Edits to a nanobody against a Fic family protein

The target was a Fic family protein from Pseudomonadota.

Target sequence: MADILHKQPGLVDYCQTPRTRAELQAFCGLHDREHFRKSLLKPLLDAGWLQRTLPDKPNSPNQRYFLKKEYNP

Starting nanobody, numbered sequentially along the chain: EVQLVESGGGLVQPGGSLRLSCAASGYTFSTYVNGWYRQAPGKGREFVAAILTSGSTVYADSVKGRFTISRDNSKNTVYLQMNSLRAEDTAVYYCAADESYYDGPTYWGQGTQVTVSS

Folding the sequences together gives this model.
Amino acid sequence: MADILHKQPGLVDYCQTPRTRAELQAFCGLHDREHFRKSLLKPLLDAGWLQRTLPDKPNSPNQRYFLKKEYNP
Amino acid sequence: EVQLVESGGGLVQPGGSLRLSCAASGYTFSTYVNGWYRQAPGKGREFVAAILTSGSTVYADSVKGRFTISRDNSKNTVYLQMNSLRAEDTAVYYCAADESYYDGPTYWGQGTQVTVSS
Repeated sequence: MADILHKQPGLVDYCQTPRTRAELQAFCGLHDREHFRKSLLKPLLDAGWLQRTLPDKPNSPNQRYFLKKEYNP
Repeated sequence: EVQLVESGGGLVQPGGSLRLSCAASGYTFSTYVNGWYRQAPGKGREFVAAILTSGSTVYADSVKGRFTISRDNSKNTVYLQMNSLRAEDTAVYYCAADESYYDGPTYWGQGTQVTVSS
């Protein structure tokens, strides 16, 4: 988890506002949606770093994510 | 046993205000992320506000500037001050607690109804 956040400087500050999947992907500079989801989004969600704003509808196109853990590099 | 009990809901006119409270017990209050979610009829629960263990706050865009989440650790209580209420804020409001180890809140309250209608 810390390796992902280390490779993406500024992501912690960016996610203090709920962001869509597309906004996060663009911020990280990853062009392949599936690669982004598997290598960054899913690991951060599984480790509890990110929180979904629509927890009952995980695949909603209106889903946003915000950072819920404190990261101290 | 973790328990979350919401209060402060009611009927209010558009433009009005309400303050929700969430009394928490059965856990070390300061080690959890606390939040408010809401559920309108026929919809899933949606995020409203969270207060992190650091005290930092996060808001859904739809409520930013109108709602304020706060926490009193000495009373094990989380508050949601709701101002400038609108009809679309009508929902059951749920308090939630999240251990920060998992995707999603770990504990939910039973909910308190907020109705904004003239």

Every structure and outcome here reflects a computed prediction of the interface, and none was measured in a lab.

Owing to D98→T, the predicted complex weakened greatly. In the binder's CDR3, D98 had formed a salt bridge with target K68. Threonine has no charge to pair with a lysine, which may have contributed, but the mutant could not be placed reliably on the target.

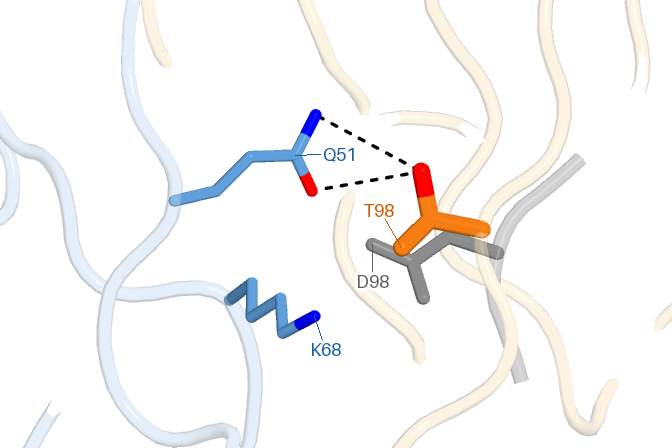
D98→T beside target Q51 and K68, with the old side chain gray, the new one orange and target residues blue. The close-ups each come from a single predicted structure, whose polar contacts are dashed; a bond that most other predictions lack is treated as absent in the text.

Swapped into the parent sequence, S54→R boosted predicted binding and was kept. In CDR2, the serine's hydrogen bond to target E70 gave way to a backbone one. Binder L52 and G55 also engaged E70 and F47 reached target P18, while S100 let go of target K69. A positive side chain plausibly suited the nearby glutamate, although no salt bridge appeared in this model.

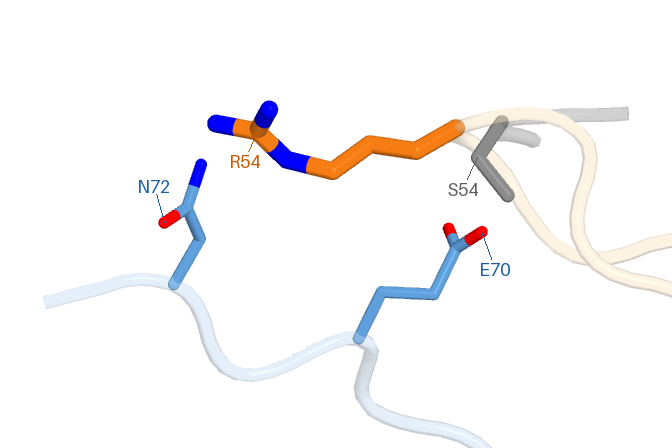
S54→R beside target E70 and N72.

The mutant with R54→Y and P105→Y had sharply diminished predicted binding. R54 had held target E70, and P105 in CDR3 had only grazed target Q51. With no dependable model of the mutant complex, the loss of the arginine could not be separated from the arrival of a bulky ring in place of proline.

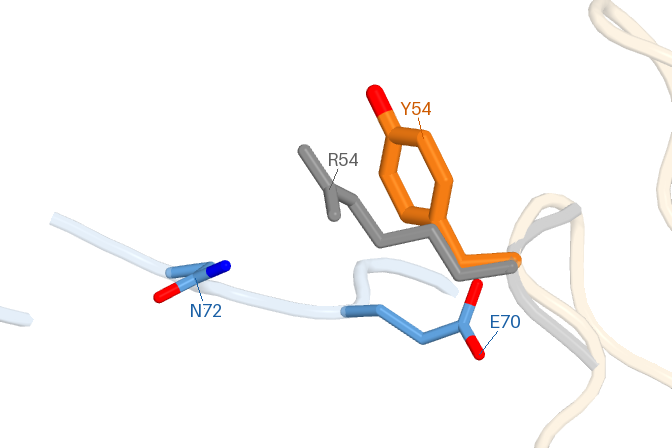
R54→Y laid onto the parent's pose, beside target E70 and N72.

For Y101→W, predicted binding was about steady, and the edit was not kept. The CDR3 tyrosine had hydrogen-bonded to target K69, whereas tryptophan only lay against it. Binder V33 gained contact with target K68, and binder K64 lost a hydrogen bond to target T17. The tyrosine hydroxyl therefore seemed dispensable.

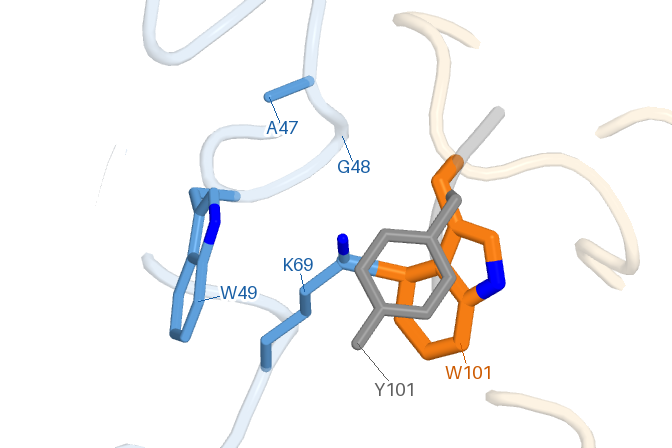
Y101→W beside target A47, G48, W49 and K69.

The complex bearing V58→A was predicted to be far looser than with the parent sequence. V58 in CDR2 had rested against target P18 and F66, and the mutant found no convincing binding position. Alanine was probably too short to cover this hydrophobic patch.

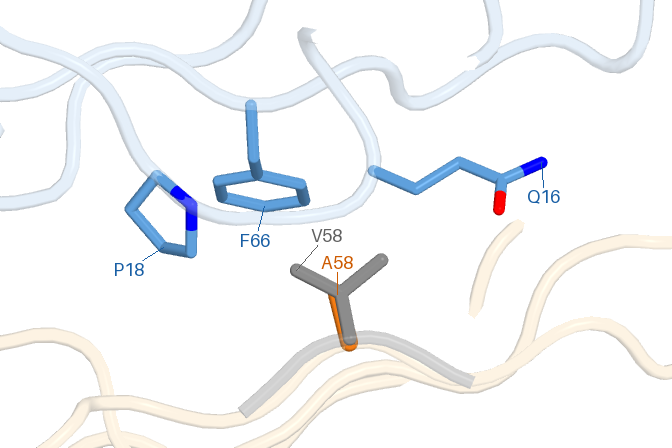
V58→A beside target Q16, P18 and F66.

Owing to S100→E, the modelled complex weakened severely. The CDR3 serine had only brushed target A47, G48 and K68, and the mutant's placement was too uncertain to read contacts from. A nearby lysine was not enough to make glutamate welcome, perhaps because partly burying a charge is costly.

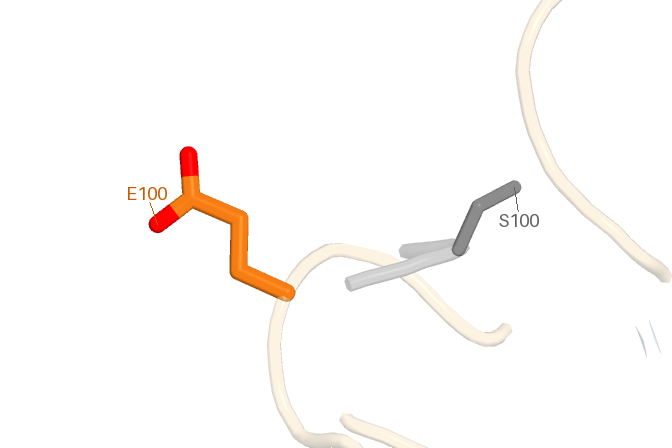
S100→E laid onto the parent's pose, with no target residue near enough to be drawn.

Introduced at the same position, S100→L greatly boosted predicted binding and joined R54 in the parent sequence. Where serine had made little contact, leucine lay against target K68 and K69 and formed a backbone hydrogen bond with K69. Lysine's long hydrocarbon stem can accommodate a nonpolar neighbor, which may have helped. So may shifts elsewhere: R54 gained a salt bridge to target E70 and D103 met target L45, although binder G55 and S56 left E70.

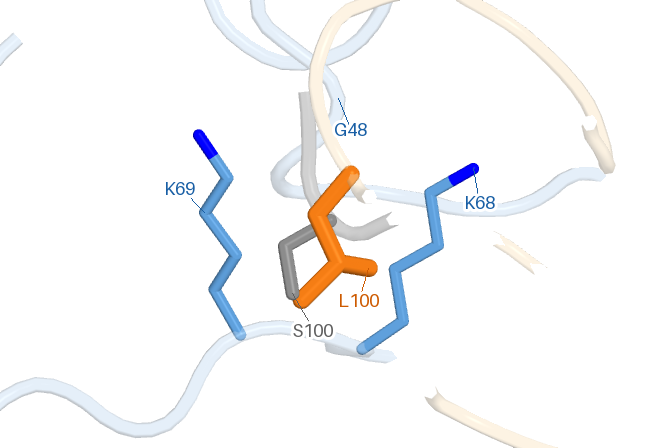
S100→L beside target G48, K68 and K69.

Mutant T53→H showed greatly diminished predicted binding. Binder T53 in CDR2 had hydrogen-bonded to target E70, which histidine hardly reached. The R54 salt bridge and the contact of L100 with target K68 also disappeared, and new contacts from binder S56, Y102 and W108 did not compensate. A small hydroxyl side chain apparently fitted the glutamate better than a ring did.

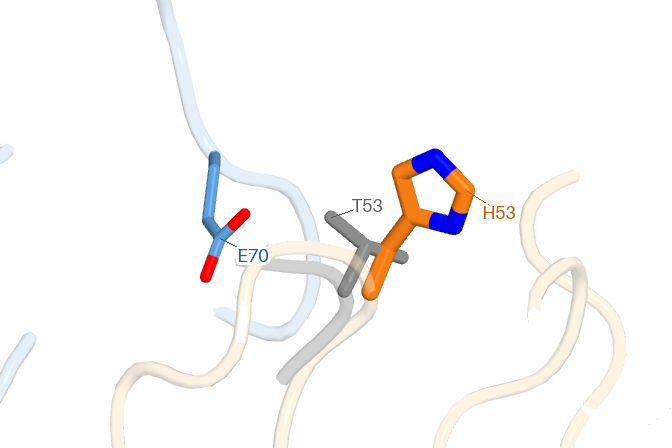
Binder T53→H beside target E70.

For G104→D, predicted binding was much lower. This CDR3 glycine had sat just within reach of target Q51 and K68, and no trustworthy complex emerged with aspartate. There may have been little room for a side chain, or the loop may have needed glycine's backbone freedom.

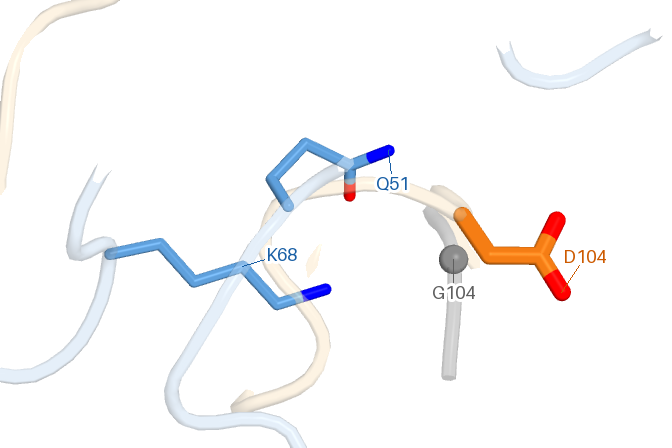
G104→D laid onto the parent's pose, beside target Q51 and K68.

The complex bearing L52→I and Y101→N was predicted to be looser than with the parent sequence. L52 in CDR2 had spanned target K68 and E70, but isoleucine kept only K68, and binder T53 and R54 lost hydrogen bonds to E70. N101 gained a hydrogen bond to target K69, where tyrosine had by now only skimmed target D46 and A47. The poorer hold on E70 was a plausible cause, but neither edit was tested alone.

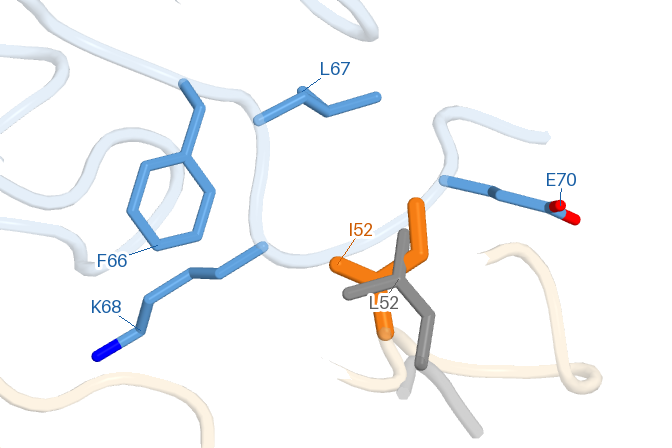
L52→I beside target F66, L67, K68 and E70.

With V33→Q and D98→N together, the predicted complex stayed about as strong as before, and the pair was not kept. N98 gave up the salt bridge to target K68 and hydrogen-bonded to target Q51. In CDR1, where valine had scarcely met K68, Q33 lay along it and hydrogen-bonded to its backbone and to Q51. The salt bridge thus seemed replaceable, possibly because this neutral network took over its role.

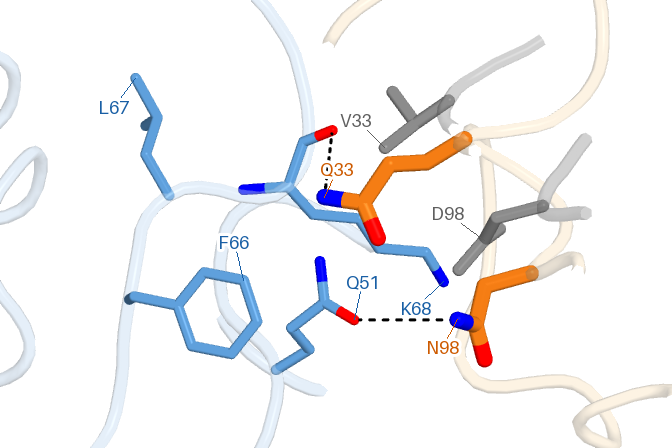
V33→Q and D98→N beside target Q51, F66, L67 and K68.

Swapped into the parent sequence, R54→I and P105→F badly impaired predicted binding. R54 had made a salt bridge and a backbone hydrogen bond with target E70, and P105 had rested on target Q51. The mutant could not be positioned with any certainty. Like the earlier pair at these positions, it both removed the arginine and replaced proline with an aromatic ring, so either could have been responsible.

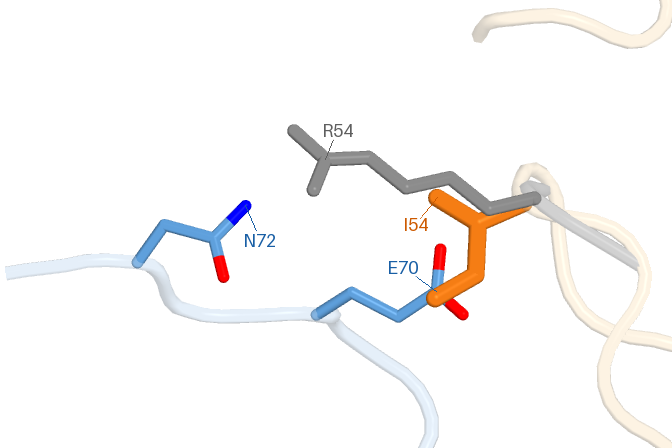
R54→I laid onto the parent's pose, beside target E70 and N72.

In the mutant with Y101→S and D103→S, predicted binding was roughly preserved, and the parent sequence stood. D103 in CDR3 had contacted target L45 and formed a salt bridge with target R52, but it also sat close to the like charge of target D46. Serine made only faint contacts, and position 101 remained peripheral. Losing an attraction and a repulsion together may have evened out.

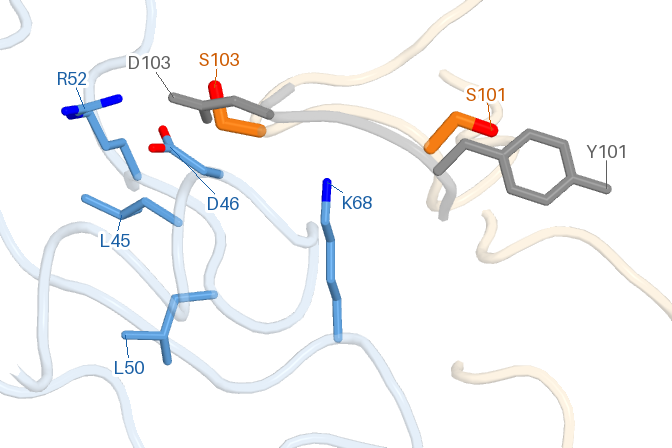
D103→S and Y101→S beside target L45, D46, L50, R52 and K68.

For Y101→R with Y102→Q, predicted binding was higher, and both edits were carried forward. Old and new side chains alike only skirted the target around D46, so direct contacts did not explain the gain. Elsewhere, binder T53 and S56 gained backbone hydrogen bonds with target E70, while R54 lost its salt bridge and L100 left target K69. Arginine might have offset the negative charge of target D46, but the two edits were not separated.

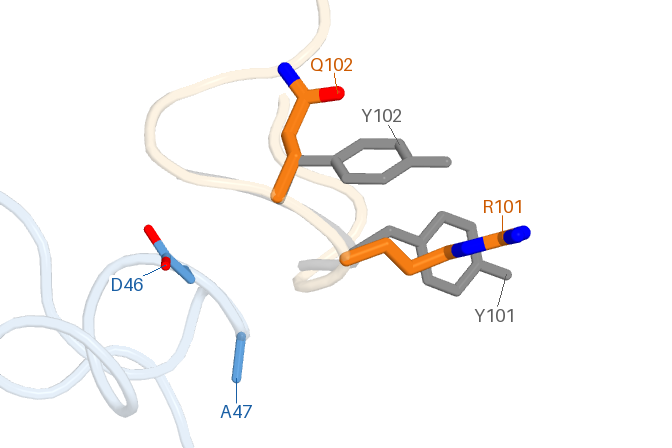
Y102→Q and Y101→R beside target D46 and A47.

The complex bearing D98→Y was expected to be far looser than with the parent sequence. The edit removed the acid that paired with target K68, and no reliable binding arrangement was found. As with threonine, no accompanying edit offered K68 another partner, and the large ring may also have crowded the site.

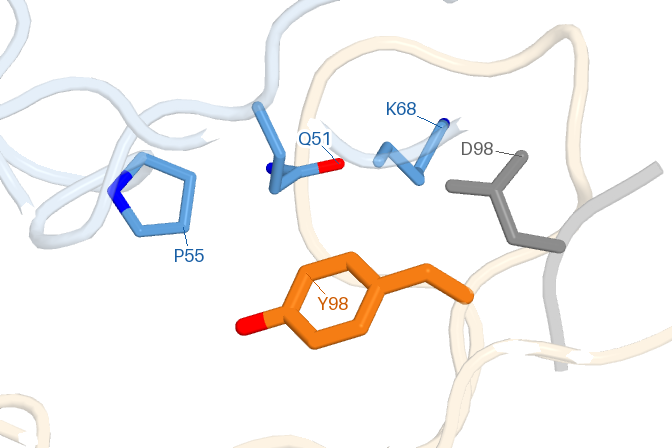
D98→Y beside target Q51, P55 and K68.

After L100→G, the predicted complex held about as before, and leucine was retained. Glycine gave up the leucine's packing against target K68 and made only glancing contacts, while binder G55 gained a backbone hydrogen bond with target E70. The leucine side chain was apparently dispensable in this background, so its earlier benefit may have depended on the neighboring residues or the shape of the loop.

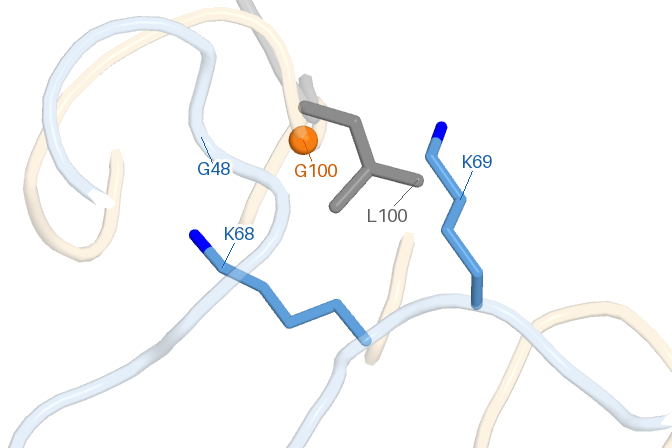
L100→G beside target G48, K68 and K69.

The best design carried S54→R, S100→L, Y101→R and Y102→Q, and was predicted to bind far better than the starting nanobody.

Final sequence: EVQLVESGGGLVQPGGSLRLSCAASGYTFSTYVNGWYRQAPGKGREFVAAILTRGSTVYADSVKGRFTISRDNSKNTVYLQMNSLRAEDTAVYYCAADELRQDGPTYWGQGTQVTVSS

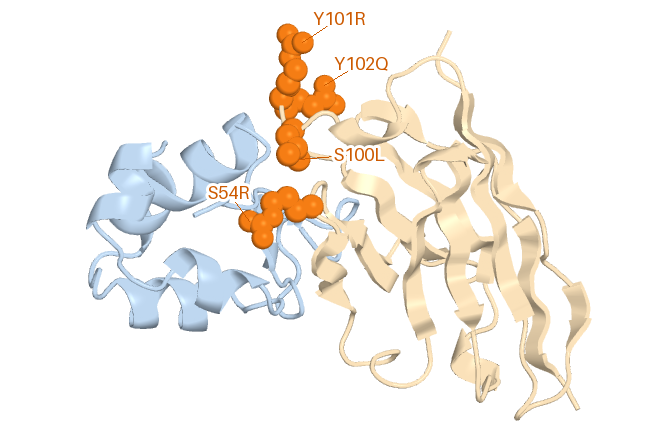
The whole final complex, with the target pale blue, the binder pale orange and side chains that differ from the start as orange spheres.

Overall, the predictions favored a binder that covered the target's P18 and F66 patch and engaged target K68 and E70. The patch called for hydrophobic side chains, supplied by binder F47, A50 and V58. Target K68 was served by D98, or about equally by Q33 with N98. Around target E70, the favored CDR2 had leucine at 52, a small hydrogen-bonding threonine at 53 and arginine at 54, supported by S56. The framework added contacts that were never varied: binder Y37 against target P55, a salt bridge from R45 to target D56, and backbone pairing between F47 and target T53.

In CDR3, the predictions favored leucine at 100, though glycine later did about as well, along with R101 and Q102 as a pair and glycine at 104. Positions 101 and 103 tolerated some change. The edits to avoid were shrinking V58, putting histidine at 53, placing an acid at 100 or 104, and replacing D98 with threonine or tyrosine. The predictions also disfavored I52 combined with N101, and the loss of R54 combined with an aromatic residue at 105.